Researcher: Which surface does this 68-residue minibinder cover? The target is a bacterial PTS EIIB type-4 domain-containing protein.

Target: MFKLLRLDERLIHGQVAFAWTNSLSADCILVANDGVAKDKLRATSLKLAAPAEVKFVVKSVEDAIKALNGHKTDKYKLFILVDNTKDALALVSAVEEVDHVNLGNMKVKEGTKTWTPSVSVTAEDVENIKGMIEHGAEVECRAVPTDKKVMAETLL

Starting binder: QSSSKRIKENIKELIEMAKDASPEQIREFERYLKEILRDAKGNEGKKELKEALEKLIEFLERIRRKNQ

A model of the two together, with the target as the first chain:
């Protein structure tokens, strides 16, 4: 059962990952990231930061899509993490059940516009976010689960 | 109960991977561990994780010194 797709440029950090896992009652974390999927050291390092009682899986974006569409994740309360808007759009576009996107941590960089204290976006990010909304996904900004949702569609 | 066992298994795996890692991978790995440790400081419920991270960081520093 899909619970949430969170975009976090740091993937797993601090108490934020624990807070979201507990809020969602998640029993499986899926990191969908091509770079991490081919780097065992980085993948194992992220696993060390994840909640110990939760199943932790890393897949390439393509393999994550295959697993979701193949119903191999249906038995889990699934929390999905990505680190960029292109990969978030790929999941939303290819997997119908991926219909709720949290923009959690997107850092200030050259060419970004700040939408919330934790979310700054480039022009490319805006186009990808529009694409997710056009696919029927709810796209919202919160750093932690107790924050008030700020809907991305109101910030475009 | 099982969180201590998972931490031990992960640390063992990371130590074995670090023995074959490039100097650049070790520096990136050390940076990651220090970030996780910084985020864990001030949280009493993460004492076991903090201790494991400190030991692993010390291990990586020894590997870096041997490679100089």
């Amino acid at each position: 059962m899909f619970k949430l797709l969170r975009l976090d440029e740091r993937l797993i950090h601090g108490q934020v990952a624990f807070a979201w896992t507990n809020s969602l009652s998640a029993d499986c974390i899926l990191v969908a990231n091509d770079g991490v999927a081919k780097d065992k050291l980085r993948a194992t390092s992220l696993k060390l930061a994840a909640p110990a009682e939760v199943k932790f899986v890393v897949k390439s974006v393509e393999d994550a899509i295959k697993a979701l569409n193949g119903h191999k994740t249906d038995k889990y309360k699934l929390f999905i993490l990505v680190d960029n808007t292109k990969d978030a759009l790929a999941l939303v576009s290819a997997v119908e059940e991926v219909d709720h996107v949290n923009l959690g941590n997107m850092k200030v960089k050259e060419g970004t516009k700040t939408w919330t204290p934790s979310v700054s976006v480039t022009a490319e990010d805006v186009e990808n976010i529009k694409g997710m909304i056009e696919h029927g996904a709810e796209v919202e900004c919160r750093a932690v689960p107790t924050d008030k949702k700020v809907m991305a569609e109101t910030l475009l | 109960q099982s969180s201590s066992k998972r931490i031990k298994e992960n640390i063992k795996e990371l130590i074995e991977m670090a023995k074959d890692a490039s100097p650049e991978q070790i520096r990136e790995f050390e940076r990651y561990l220090k970030e996780i440790l910084r985020d864990a400081k001030g949280n009493e419920g993460k004492k076991e994780l903090k201790e494991a991270l400190e030991k692993l960081i010390e291990f990586l520093e020894r590997i870096r010194r041997k490679n100089q």

Modeller: It covers the target's helix around K40 to A49, the following loop through V54, and a second patch at R10, G14 and F18. Binder helix 1 lies along the target helix, while helix 2 reaches across to that patch. All structures and binding effects here are computed, not measured. Each mutant is compared with the parent, the best design so far.

Researcher: What is the expected affinity change for L33Y/D39E/E61D?

Modeller: An increase, so this becomes the parent. L33 only grazes target L48, whereas Y33 packs against target S45 and hydrogen-bonds to it, a plausible source of the gain. E39 keeps a hydrogen bond to the target's G14 backbone but loses the salt bridge to target R10. Position 61 makes no lasting contact. Elsewhere, binder Y32 lets go of target R42, and binder R38 no longer sits near the like-charged target R10.

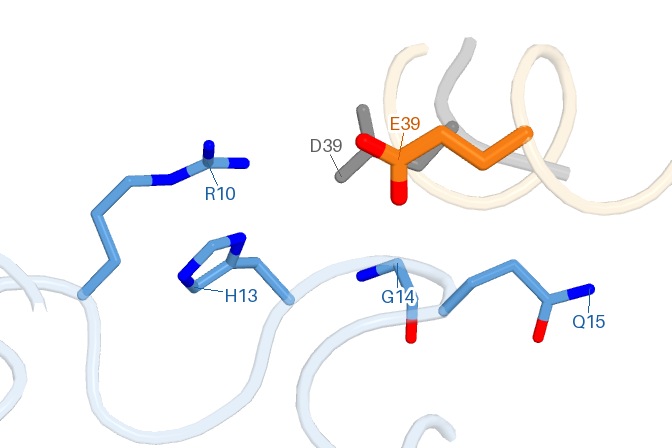
D39E beside target R10, G14 and Q15, with the old side chain gray, the new one orange and target residues blue. In every panel, a dashed line is a polar contact in that particular model; the text follows the consensus of the predictions, so the two can differ.

Researcher: Will the target be bound less tightly after E13D/M17R/K46R?

Modeller: Yes, far less tightly in the prediction, with no reliable placement of the binder. E13 and K46 hardly reach the target, but M17 rests on target K40, L41 and T44. Arginine there may suffer from bringing positive charge near that lysine.

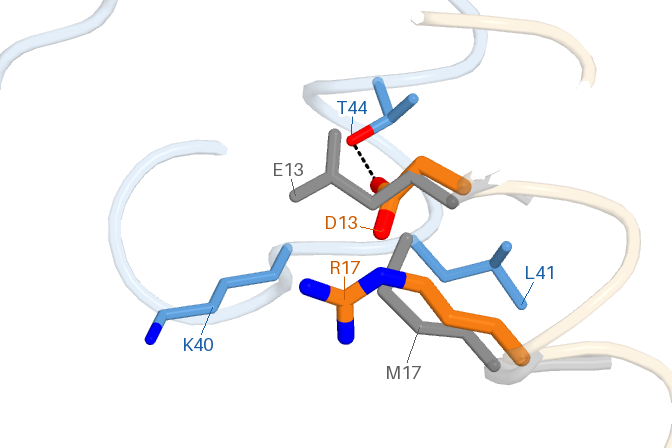
M17R and E13D with target K40, L41 and T44.

Researcher: Would L14M/A21G/E35G help or hurt the interaction?

Modeller: Hurt, and badly: no convincing complex is predicted. L14 fits against target T44, S45 and L48, where flexible methionine may fit less well. E35G removes a salt bridge to target R10, and two new glycines could make the binder floppier.

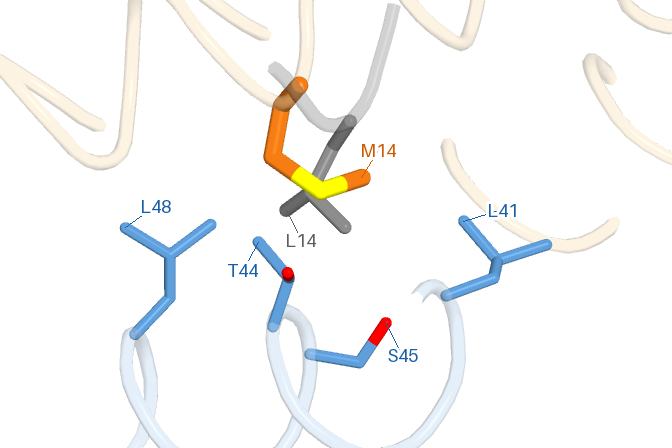
L14M with target L41, T44, S45 and L48.

Researcher: In the model, does R6Q/Q25N/K46E/L49D tighten or loosen the complex?

Modeller: It loosens it greatly, leaving the docking uncertain. R6 hydrogen-bonds to the backbone of target K47, A52 and V54, a network that shorter glutamine probably cannot reproduce. L49D also puts a charge where leucine touches target L48.

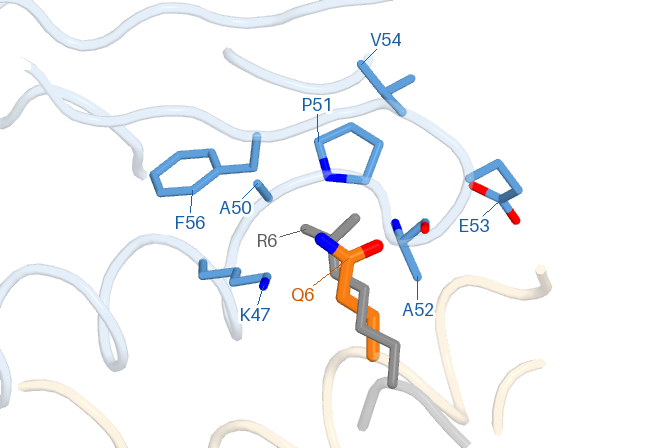
R6Q with target K47, A52 and V54.

Researcher: Can Y33W/E39N/L49I out-bind the parent?

Modeller: No, it is predicted to fall far short, without a settled binding mode. Tryptophan is bulkier than Y33 and lacks its hydroxyl, which may spoil the contact with target S45. Asparagine may not reach target G14 as E39 does.

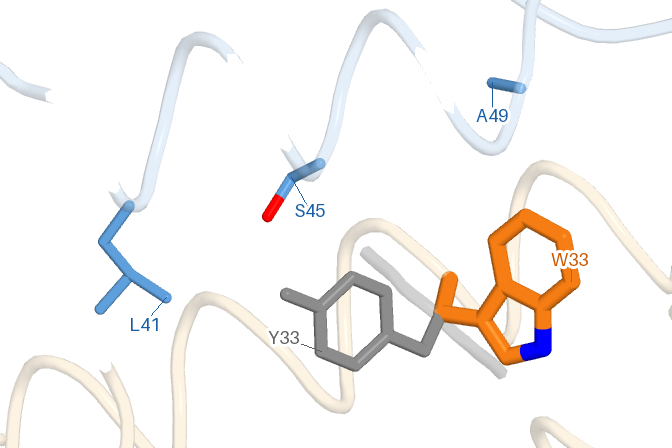
Y33W with target L41, S45 and A49.

Researcher: How is affinity expected to change with R6Y/M17Q/Y32H?

Modeller: It drops steeply, and the model cannot place the binder with confidence. All three original residues touch the target, including Y32, which hydrogen-bonds to the target's I12 backbone and leans on target S45. Histidine has less reach, and tyrosine cannot donate arginine's several hydrogen bonds, so either could matter.

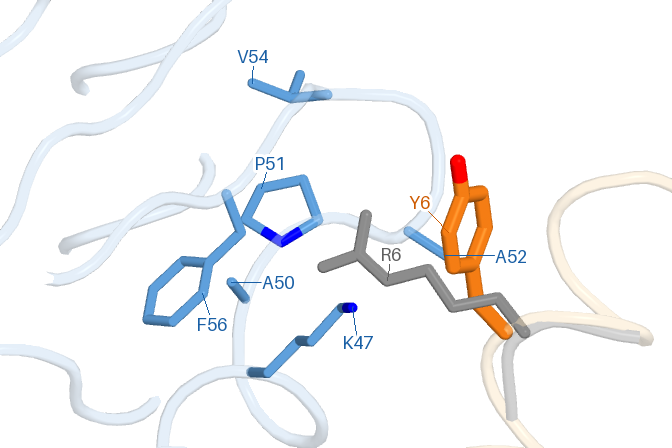
R6Y with target K47, P51, A52 and V54.

Researcher: Is the target held less tightly after L14I/Y32R/L53M?

Modeller: Yes, much less, by prediction; no dependable arrangement emerges. Isoleucine branches closer to the backbone than L14 and may sit poorly against the target helix. Y32R swaps the ring on target S45 for a flexible, charged chain. L53 only skims target L48.

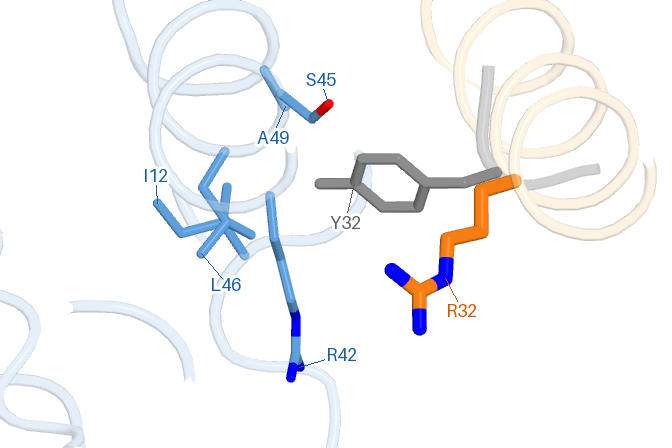
Y32R with target I12, R42, S45 and A49.

Researcher: Does N10E/E13H/M17D/Y32W help or hurt?

Modeller: It hurts predicted binding severely, and the geometry is unresolved. Aspartate is a poor substitute for methionine's greasy contact with target L41, and tryptophan lacks Y32's hydroxyl. N10 lies against target T44 and K47, but its replacement cannot be judged separately.

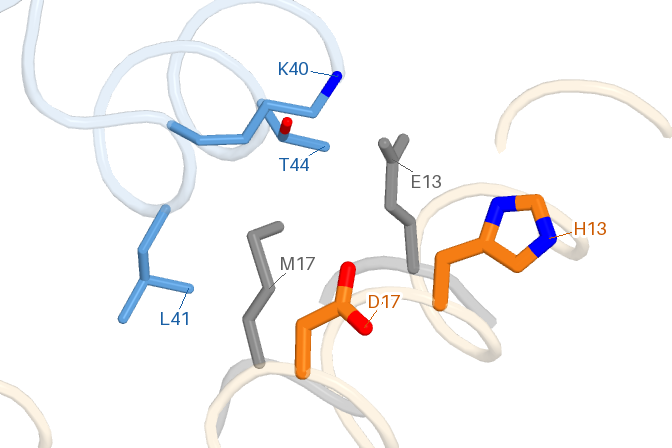
M17D and E13H with target K40, L41 and T44.

Researcher: Does N10D/Y32W/L53N tighten or loosen the modelled complex?

Modeller: It loosens it sharply, with no trustworthy docking. Y32W recurs, so losing the tyrosine's bond to target I12 is a suspect. L53N may also disturb the binder's own packing. Aspartate at 10 could in principle pair with target K47.

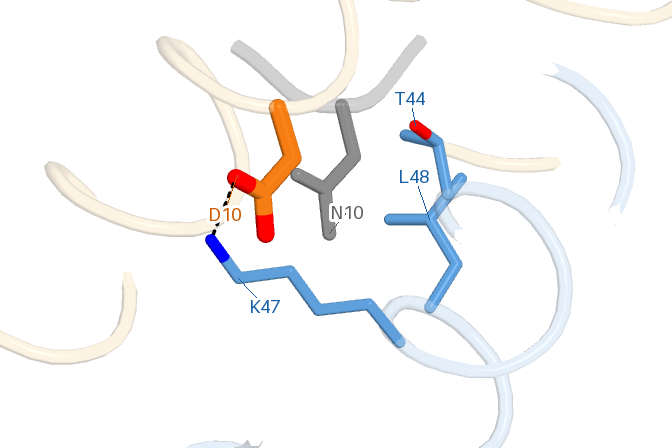
N10D with target T44, K47 and L48.

Researcher: Can L14M/E35V/E39T/K46F bind better than the parent?

Modeller: No, it trails far behind in the prediction and finds no definite position. It alters the leucine on the target helix and removes both acids facing target R10 and G14. Valine and threonine are also less comfortable in helices than glutamate.

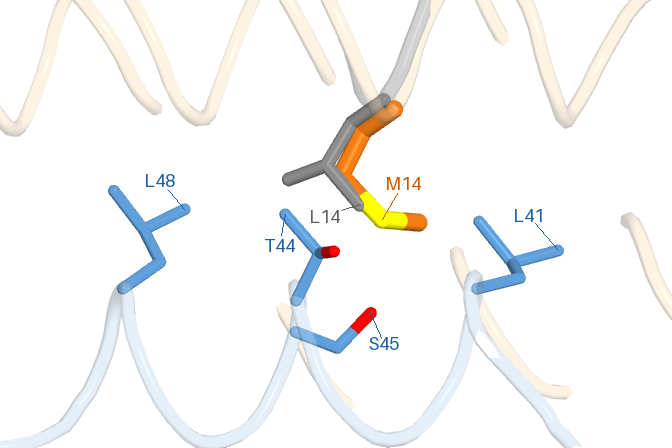
L14M with target T44, S45 and L48.

Researcher: What affinity change is expected from R6L/Y33L/E39R?

Modeller: A large decrease, with no credible complex. Leucine side chains cannot make the hydrogen bonds of R6 to the target backbone or of Y33 to target S45. Arginine at 39 might also repel target R10.

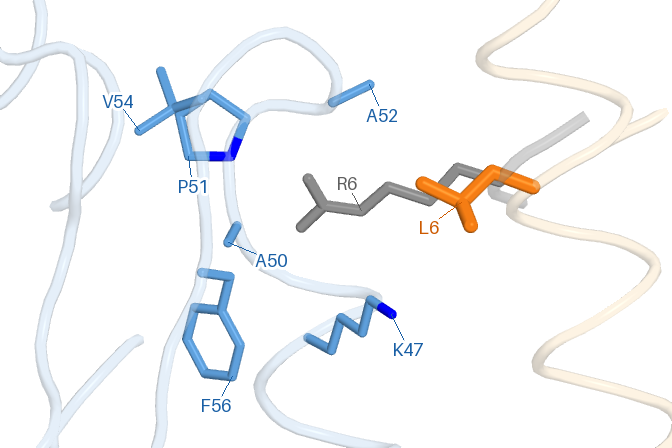
R6L with target K47, A52 and V54.

Researcher: Will binding be weaker after R6L/E13Y/L14T?

Modeller: Yes, far weaker as modelled, and the binder's location is unclear. Helix 1 gives up the arginine that grips the target loop, and smaller, polar threonine probably covers target T44, S45 and L48 less well than leucine.

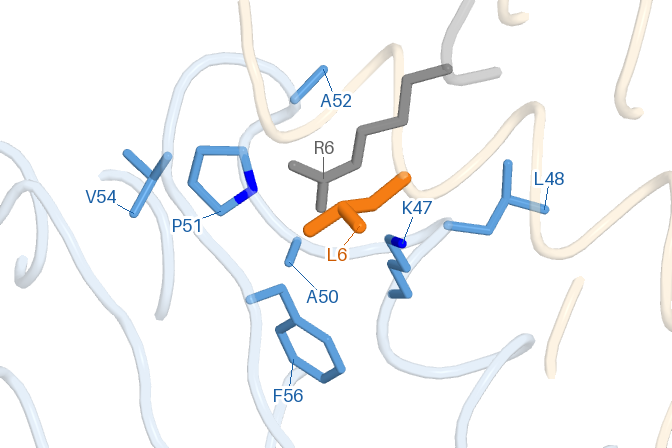
R6L with target K47, L48, A52 and V54.

Researcher: Would L14N/M17H/Y33F/E39H help or hurt?

Modeller: Hurt considerably; the prediction gives no firm docking. Two hydrophobic residues facing the target helix become polar, phenylalanine lacks the hydroxyl available to target S45, and E39's bond to target G14 is at risk. Any of these could contribute.

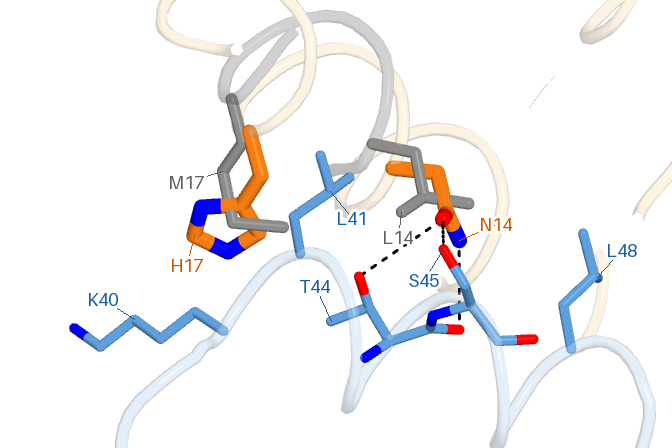
L14N and M17H with target K40, L41, T44, S45 and L48.

Researcher: Does L14D/E35A/L56V tighten or loosen the computed complex?

Modeller: It loosens it, and the binder docks differently. D14 forms a salt bridge with target R10, formerly E35's partner, while A35 lands on target L48. V56 loses leucine's faint touch on that same residue. Moving an acid onto the hydrophobic face seems to favor another orientation.

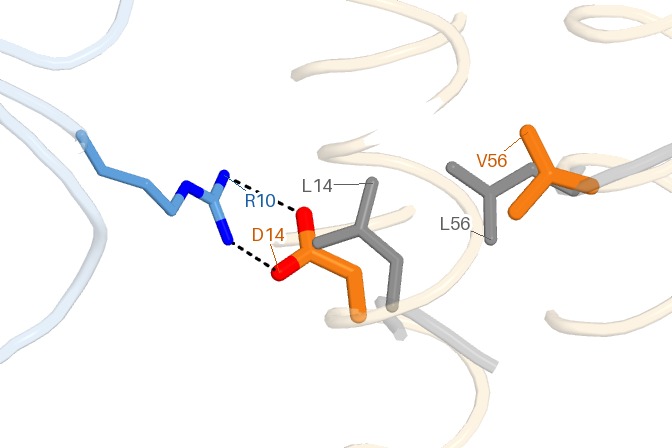
L14D and L56V with target R10.

Researcher: Can E13K/Y33H/E39A out-bind the parent?

Modeller: No, it falls short in the prediction. K13 gains packing on target T44, H33 still rests on target S45, and A39 touches target G14 and Q15. However, positions 33 and 39 both lose their hydrogen bonds, which added packing apparently does not make up for.

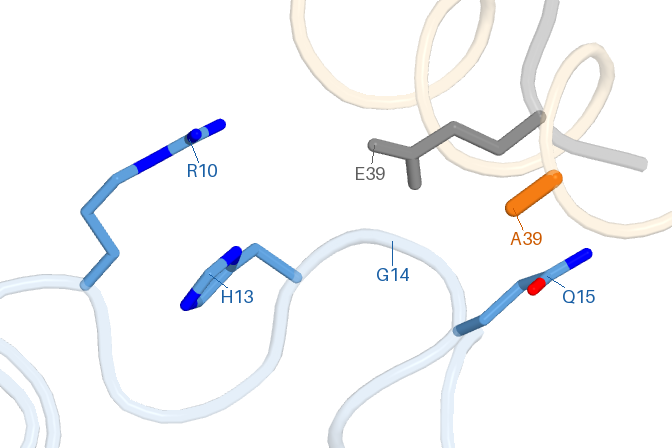
E39A with target R10, H13, G14 and Q15.

Researcher: What is the expected affinity change for E35A/E39W/L49P?

Modeller: A steep fall, with no well-defined complex. The salt bridge to target R10 is removed, a bulky ring replaces the glutamate at target G14, and proline probably disrupts binder helix 3.

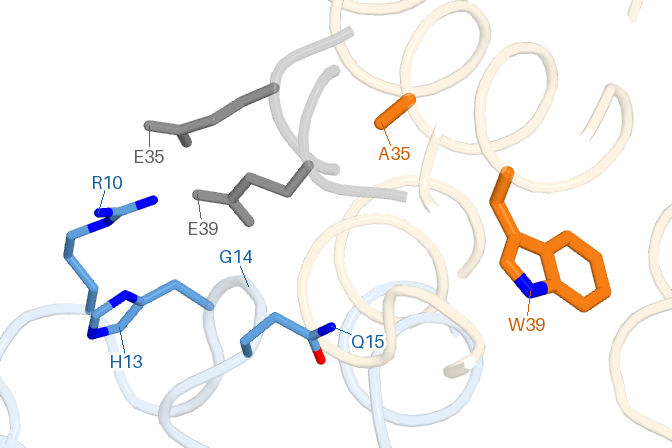
E39W and E35A with target R10, G14 and Q15.

Researcher: Will the target be bound less tightly after N10D/M17L/R27E?

Modeller: No, much more tightly according to the prediction, and this becomes the parent. D10 keeps asparagine's packing and adds a salt bridge to target K47. L17 stays on target K40 and L41 but leaves T44, and position 27 has no stable contact. Binder R6 gains a hydrogen bond to the target's P51 backbone, and E39's backbone bonds to target Q15. The salt bridge is an appealing explanation, though unproven. N10D also appears in N10D/Y32W/L53N, so its companions evidently matter.

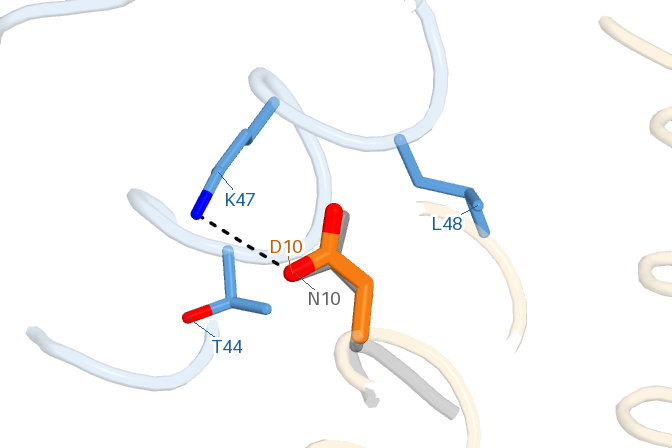
N10D with target T44, K47 and L48.

Researcher: Would F29L/R31Q/I36F/K46L help or hurt?

Modeller: Help, in the model, so it is the new parent. I36 touches only target A49, whereas F36 also reaches target G14 and F18, and that broader hydrophobic contact may explain the gain. L46 packs on target F18 as lysine does, but without the charge. L29 keeps target L41 while giving up R42 and S45, and position 31 stays out of contact. Binder Q25 gains packing on target L41, and Y33 bonds to the target's S45 backbone, though R6 loses its bond to target P51.

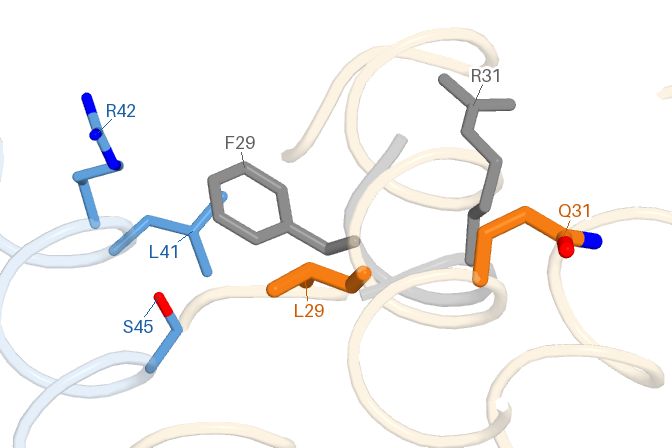
F29L and R31Q with target L41, R42 and S45.

Researcher: In the model, does R6F/L14S/Q25M/L29Y tighten or loosen the complex?

Modeller: It loosens it drastically, leaving no reliable fit. Phenylalanine cannot supply R6's hydrogen bonds, and serine offers little of L14's packing surface. Both helix 2 contacts with target L41 change as well.

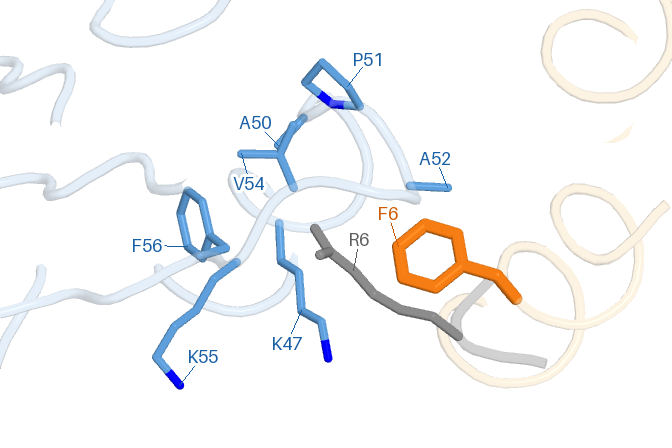
R6F with target K47, A52, V54 and F56.

Researcher: Which design comes out best overall?

Modeller: The one combining L33Y/D39E/E61D, N10D/M17L/R27E and F29L/R31Q/I36F/K46L. It has a confidently modelled interface and is predicted to bind far better than the start.

Final binder: QSSSKRIKEDIKELIELAKDASPEQIEELEQYYKEFLREAKGNEGLKELKEALEKLIEFLDRIRRKNQ

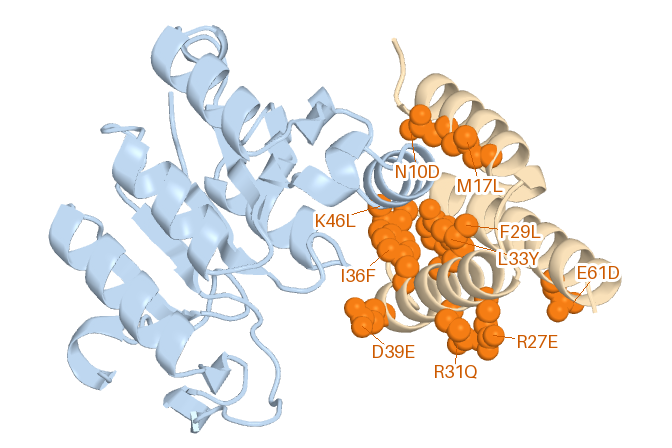
The whole final complex, with the target pale blue, the binder pale orange and side chains that differ from the start as orange spheres.

Researcher: What does this target want from a binder?

Modeller: The predictions favor a hydrophobic face with well-placed polar contacts around it. On helix 1, that means arginine at 6 for the target backbone at A52 and V54, aspartate at 10 for target K47, and leucines at 14 and 17 along the target helix. Binder E13 adds a salt bridge to target K40.

On helix 2, they favor tyrosines at 32 and 33, hydrogen-bonding to target I12 and S45, and glutamates at 35 and 39, facing target R10 and G14. Hydrophobic side chains complete the face: binder L29 on target L41, F36 and L46 on target F18, and L49 and L53 on target L48.

They argue against replacing binder R6, L14 or Y32, putting polar or charged residues at 17, stripping hydrogen-bonding groups from 33 and 39, or putting proline in helix 3. Every mutant carries several replacements, so these preferences are inferred from combinations, and none is established alone.